Side-chain substitutions in a minibinder against a Lactobacillaceae thioesterase domain-containing protein

The starting design is a 63-residue helical minibinder that rests its first and third helices on strands and loops of the target, a thioesterase domain-containing protein from Lactobacillaceae. All structures and binding outcomes described here are computed rather than measured.

Target sequence: MNLLEELNIKIEHSTSQKTIISLKVSDVIKQPYGFVHGGINAVLAETAASIAANCVAPDGQIAIGASVNTNHLTPVSYGVLKAIAHPIHIGGSLQVWQVEIFQFPLHKLSSTSVVTTVFHAAPK

Starting design: QLAIEELLRLFNDVADFFFAPKEQIDYKKYEKARKRFEKYYEKIKSDSEAQQIYNYFLELAQQ

Modelled complex:
């Protein structure tokens, strides 16, 4: 069981130009005061960016996260978090992604992130 | 506002069933959660944010 399976993260769309994942807010991802833990935004952002990057990874390689910079804009207690990743730069060894996370159903912007991914040899 | 927050909370209970593996869904619990959500929606259905919440529920229910 991996993190995506434990959190029931759904991949709604996956291309290098647009990747959309969603997560239904549950108690396990909340901090003690009832808001989603800010770190979850970073997890979603890196996950969406990695999926997008892996669409363009060369044979025998995978994309892994090198950095995540996340701004938490509006706290969330209920709903569905949708992370939408778009490329800023797709290079031969390094890629940079813009990821916005919205709270559904009301489409409120929850966070924005910049994620850097790098290609690495796939494990054998 | 408080009414929208309550509708969101009830939506969240229904949404559990759209994100769970289908073999784990308790359809009696789903129907109970859905009826509570829809009953509350009917009280505030003139509100545009309430309509957004309900429309998203319909979208999820059609998948």
């Amino acid at each position: 069981m991996n993190l995506l399976e434990e959190l029931n993260i759904k991949i709604e769309h996956s291309t290098s130009q647009k990747t959309i994942i969603s997560l239904k807010v549950s108690d396990v991802i909340k901090q003690p005061y009832g808001f989603v833990h800010g770190g979850i935004n970073a997890v979603l952002a890196e996950t969406a960016a990695s999926i997008a990057a892996n669409c363009v990874a060369p044979d025998g390689q995978i994309a892994i996260g090198a950095s995540v910079n996340t701004n938490h804009l509006t706290p969330v207690s209920y709903g569905v978090l949708k992370a939408i990743a778009h490329p800023i730069h797709i290079g031969g060894s390094l890629q940079v992604w813009q990821v916005e996370i919205f709270q559904f159903p009301l489409h409120k912007l929850s966070s924005t992130s910049v994620v850097t991914t790098v290609f690495h040899a796939a494990p054998k | 506002q408080l009414a929208i927050e309550e509708l969101l909370r009830l939506f969240n209970d229904v949404a559990d069933f759209f994100f769970a593996p289908k073999e784990q869904i308790d359809y009696k619990k789903y129907e109970k959660a859905r009826k509570r959500f829809e009953k509350y929606y009917e009280k505030i259905k003139s509100d545009s944010e309430a309509q957004q919440i309900y429309n998203y529920f319909l979208e999820l229910a059609q998948q």

On helix 1, L8, R9 and F11 cover a patch formed by target Y78, V80 and P105, and binder N12 hydrogen-bonds to the backbone of target V25 and G79. Binder A15, D16 and F19 gather around target K24, with D16 forming a salt bridge. On helix 3, E49, Q52 and I53 meet target L106, while binder Y56 lies against target V80, K82, F104 and P105. This design is the first lead.

Trial 1 makes F19L, replacing a ring that contacts target K10, S22, L23, K24 and V80. The variant is predicted to preserve affinity, and the current lead stays. Of these partners, leucine keeps only K24, while binder E49 gains a salt bridge with target K108. The ring's wider reach may be dispensable, or its loss may be offset elsewhere.

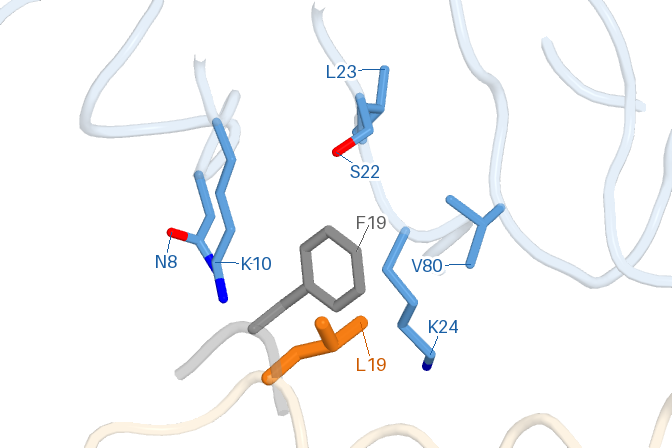
F19L near target K10, S22, L23, K24 and V80, with the old side chain gray, the new one orange and target residues blue. Dashes in these pictures mark polar contacts in a single prediction; the text counts only contacts that most of the models share.

Trial 2 makes Q62N at a helix 3 position with no persistent target contact. This binder is predicted to hold the target more tightly and becomes the current lead. The shorter amide also stays clear of the target, so the contacts do not explain the gain.

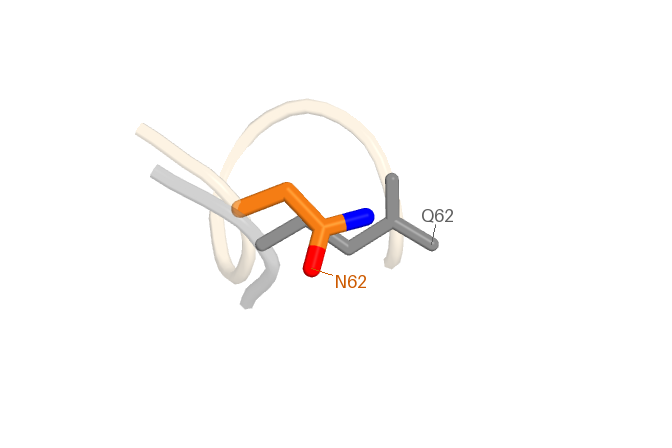
Q62N, with no target residue close enough to draw.

Trial 3 makes F19W, enlarging the ring that spans target K10, S22, L23, K24 and V80. As a variant of the current lead, it is a weaker predicted binder. Tryptophan loses touch with S22 and L23, suggesting that the larger indole fits this strand surface less well.

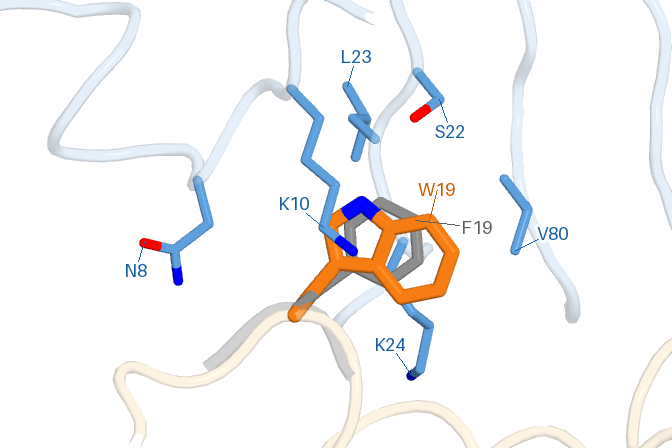
F19W beside target K10, S22, L23, K24 and V80.

Trial 4 makes Q1N at the binder's N-terminus, which has no lasting contact with the target. The substitution is expected to be detrimental to binding. Asparagine makes no contact either. Binder N12 trades the lead's hydrogen bond to target K24 for one to the V25 backbone, but such distant shifts offer no clear cause.

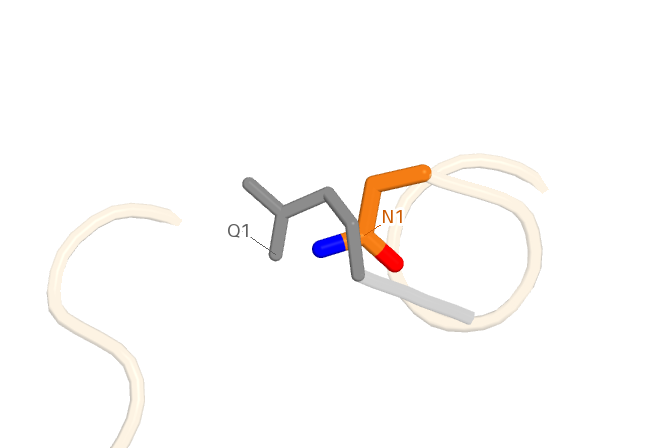
Q1N, with no target residue within drawing range.

Trial 5 combines F18K+F19W on helix 1, where the F18 backbone hydrogen-bonds to target K10 and binder F19 lies across the adjoining strand surface. The pair is predicted to lower affinity. Tryptophan keeps the old ring's partners and adds a hydrogen bond to target S22, but the new lysine only grazes target K10. Like charges may be unfavorable there, although F19W alone already carries a penalty.

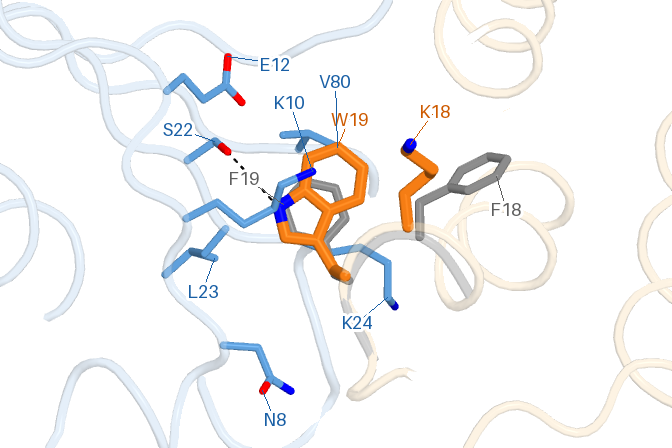
F18K+F19W near target K10, E12, S22, K24 and V80.

Trial 6 makes F18V, changing only the residue whose backbone bonds to target K10. The modelled binding is far looser than that of the current lead. Valine loses the bond, and neighboring F19 slips away from target S22 and L23. A β-branched residue suits helices poorly, and removing the ring may also deprive this end of helix 1 of support.

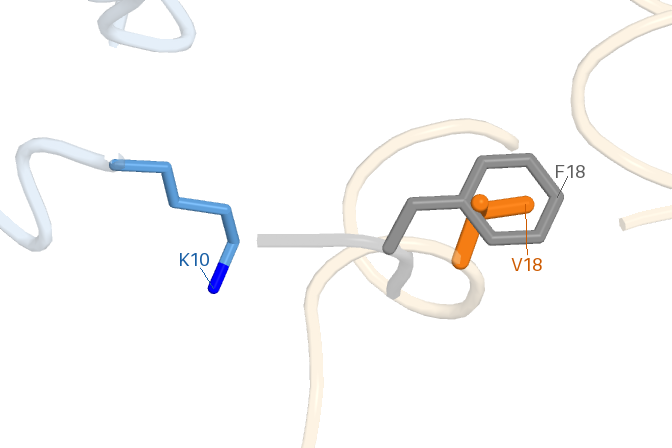
F18V beside target K10.

Trial 7 combines P21R+E59D. The loop proline lightly brushes target N8, as the helix 3 glutamate does target K82. The variant is a weaker predicted binder than the current lead. Neither new residue holds a target contact, and binder F18 loses its bond to target K10. A more flexible loop or a shorter acid could be responsible, and the trial cannot separate them.

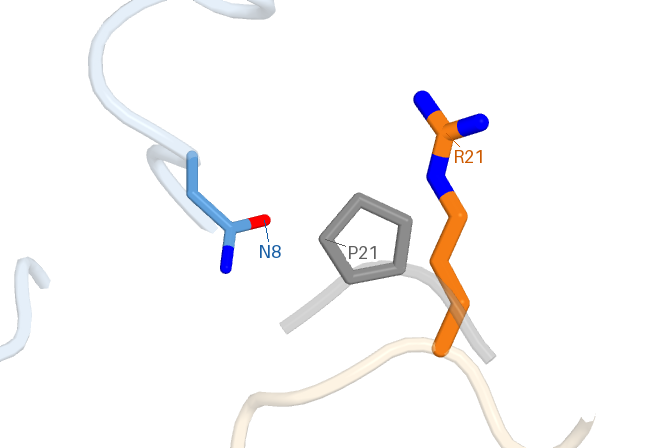
P21R beside target N8.

Trial 8 makes Q63D at the binder's C-terminus, which is in marginal contact with target K10. The computed effect on binding is detrimental. Despite its complementary charge, aspartate forms no stable contact with the lysine, perhaps because it is too short.

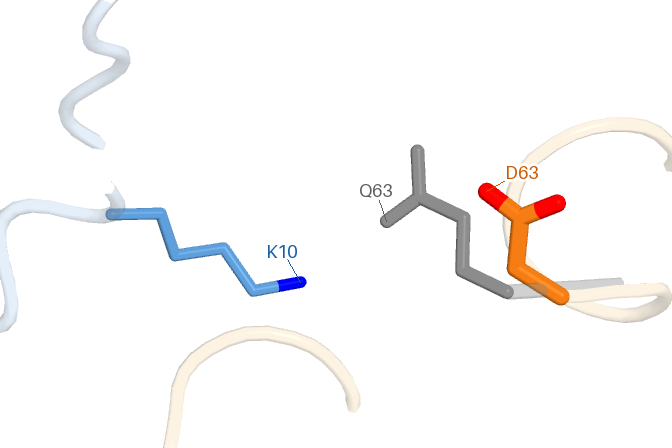
Q63D near target K10.

Trial 9 makes D47E at a binder loop position that does not engage the target. The variant is predicted to enhance affinity and becomes the current lead, carrying D47E+Q62N. Glutamate does not engage the target either, so any benefit is presumably indirect.

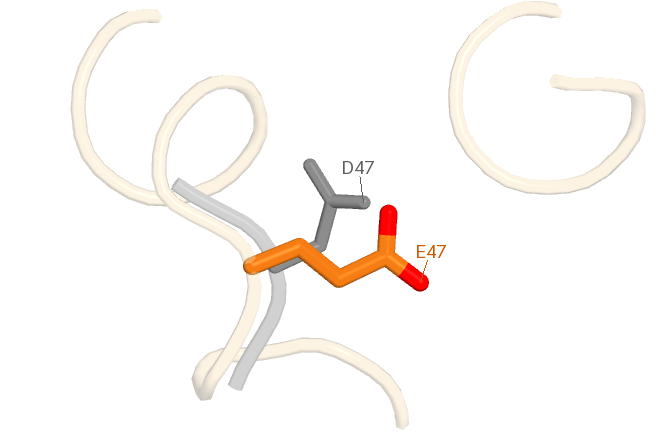
D47E, with no target residue near enough to show.

Trial 10 makes A15R, replacing a helix 1 methyl group that sits against target K24. This binder is predicted to hold the target far more loosely. No reliable bound arrangement emerges, so its contacts are unknown. A long, positive side chain plausibly both crowds and repels the lysine.

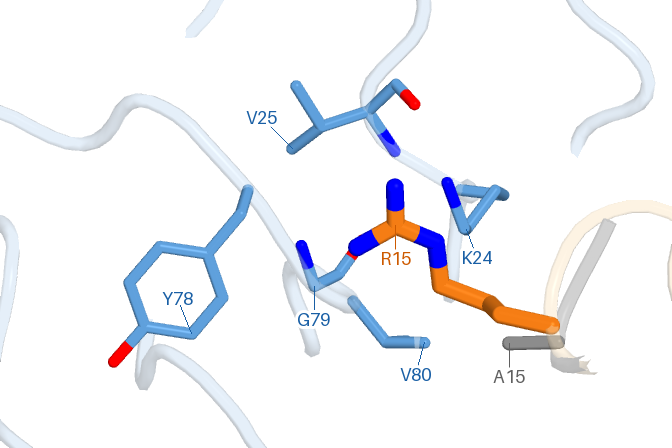
A15R laid onto the earlier design's pose, with target K24, V25, Y78, G79 and V80.

Trial 11 makes F18A, removing the ring from the residue whose backbone bonds to target K10. The result is a far weaker predicted binder than the current lead. The backbone bond survives and alanine favors helices, so neither bond loss nor β-branching accounts for both this result and F18V. The phenyl ring itself probably matters, perhaps by bracing the binder's fold.

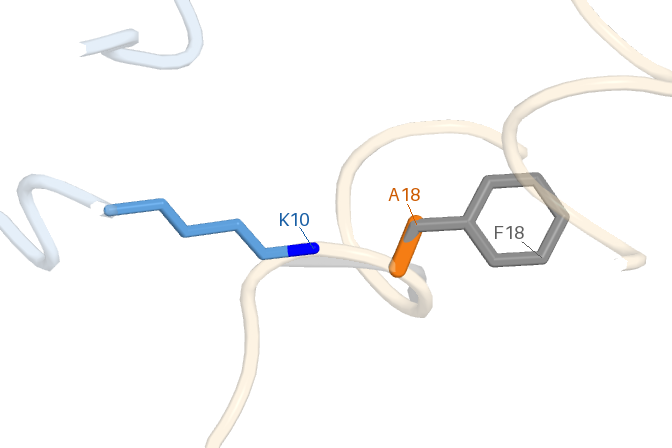
F18A beside target K10.

Trial 12 combines Q1N+N12D. Binder Q1 has no regular target partner, whereas N12 lies against target Y78 and hydrogen-bonds to K24 and the G79 backbone. The pair is expected to benefit binding, and both substitutions enter the current lead. Aspartate retains the Y78 and G79 contacts and forms a salt bridge with K24, while binder N1 remains free. Because Q1N alone was unfavorable in an earlier lead, the charge pair is the likely cause, though N12D is not tested separately.

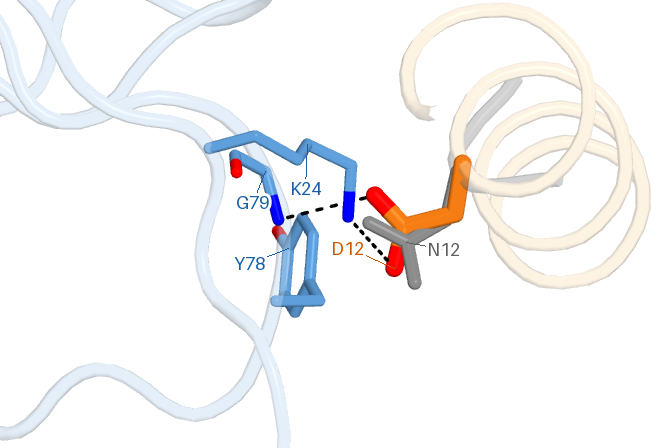
N12D among target K24, Y78 and G79.

Trial 13 makes A15W at the alanine next to target K24. The variant is predicted to lower affinity sharply and cannot be placed on the target with confidence. Since neutral tryptophan shares this outcome with arginine, lack of room is the simplest explanation for both.

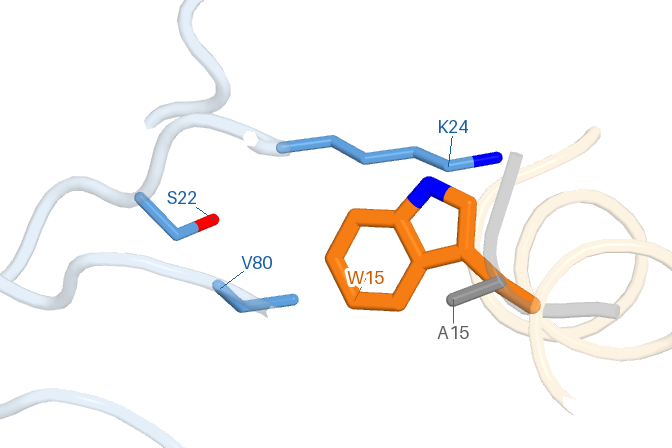
A15W with target S22, K24 and V80.

Trial 14 makes I53V, trimming a helix 3 side chain that touches target P105 and L106. This binder is predicted to hold the target about as well as the current lead, which is retained. Valine keeps P105 but no longer reaches L106, suggesting that this particular contact adds little.

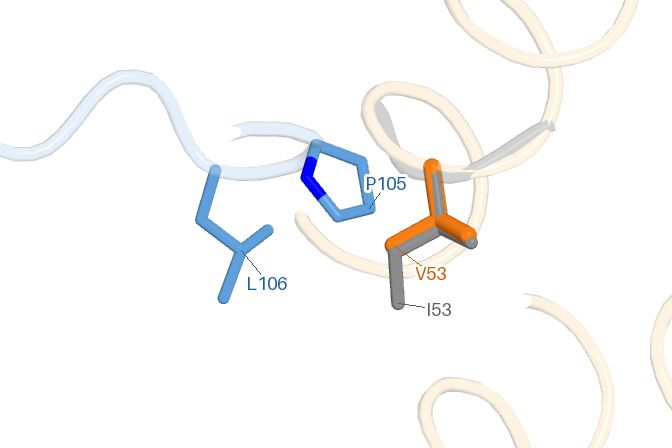
I53V beside target P105 and L106.

Trial 15 combines E47D+Q52M. Binder E47 lies off the interface, while Q52 rests on target L106 and hydrogen-bonds to its backbone. The variant is modelled as a roughly equal binder and is not carried forward. The restored aspartate makes no contact, and methionine keeps the packing without the hydrogen bond. That bond seems dispensable, although opposing effects of the substitutions could cancel.

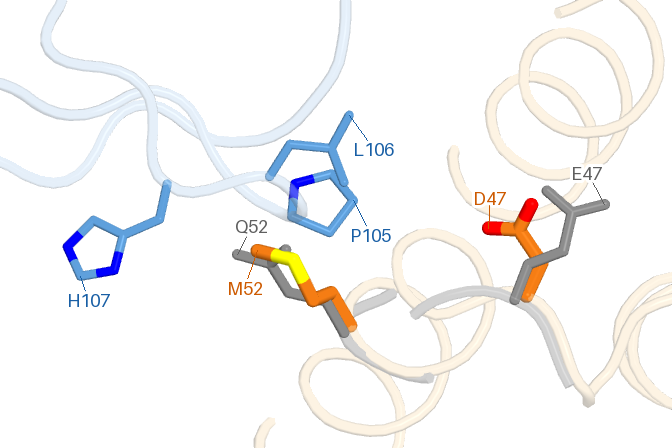
E47D+Q52M with target P105, L106 and H107.

Trial 16 makes Q52E, replacing the amide that bonds to the backbone of target L106. The substitution is expected to be about neutral for binding, and the current lead stands. Glutamate loses the bond but still leans on L106, supporting the inference that the bond contributes little.

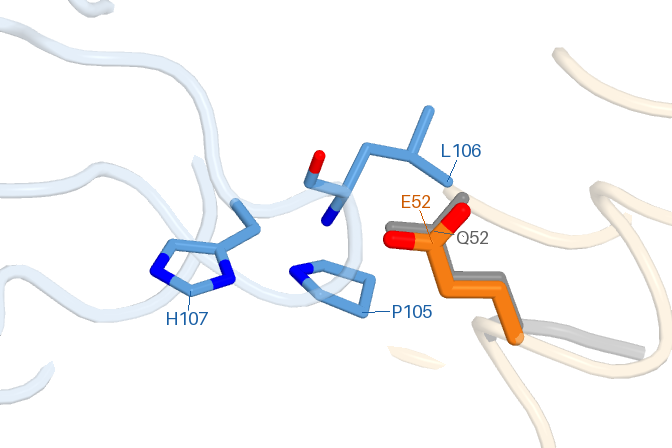
Q52E near target P105, L106 and H107.

Trial 17 combines Q52A+Y56E, replacing the glutamine on target L106 and the tyrosine on target V80, F104 and P105. The pair is predicted to lower affinity. Alanine makes no sustained contact, glutamate loses V80, and binder E49 and I53 also part from target L106. A charge probably suits this nonpolar patch less well than a ring, but the shortening at position 52 may contribute too.

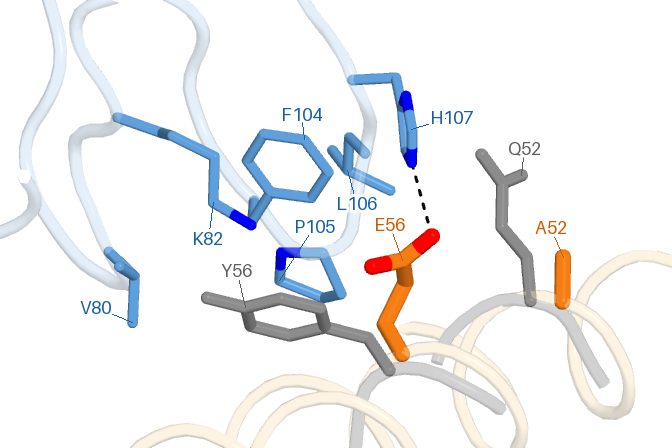
Q52A+Y56E with target V80, K82, F104, P105 and L106.

The best design of the series is the lead from trial 12, Q1N+N12D+D47E+Q62N. It is predicted to bind far better than the starting design, and its interface is modelled with confidence.

Final design: NLAIEELLRLFDDVADFFFAPKEQIDYKKYEKARKRFEKYYEKIKSESEAQQIYNYFLELANQ

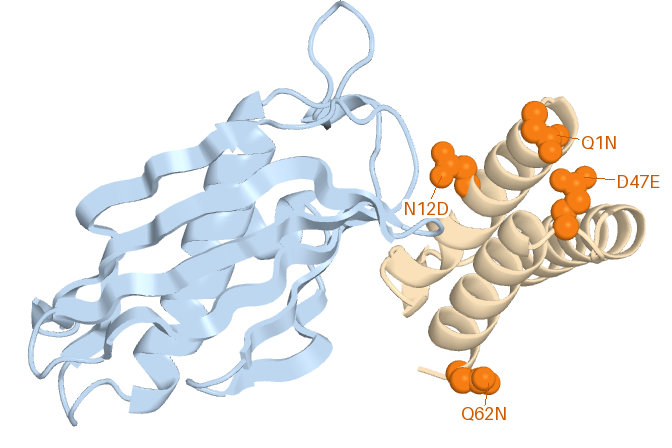
The final complex, with the target pale blue, the binder pale orange and the side chains that differ from the start as orange spheres.

The predictions favor a binder that surrounds target K24 with acids at positions 12 and 16 and a small alanine at 15. They favor phenylalanine at 18, although its target contact runs through the backbone, and phenylalanine or leucine at 19. Binder L8, F11, I53 and Y56 supply nonpolar cover for target Y78, V80, F104, P105 and L106, with valine tolerated at 53 and glutamine or glutamate at 52. Away from the interface, binder E47 and N62 are favored for reasons the contacts do not reveal. The predictions argue against bulk at 15, small side chains at 18, tryptophan at 19, aspartate at 63 and Q1N alone. From paired substitutions only, they also disfavor P21R+E59D and Q52A+Y56E.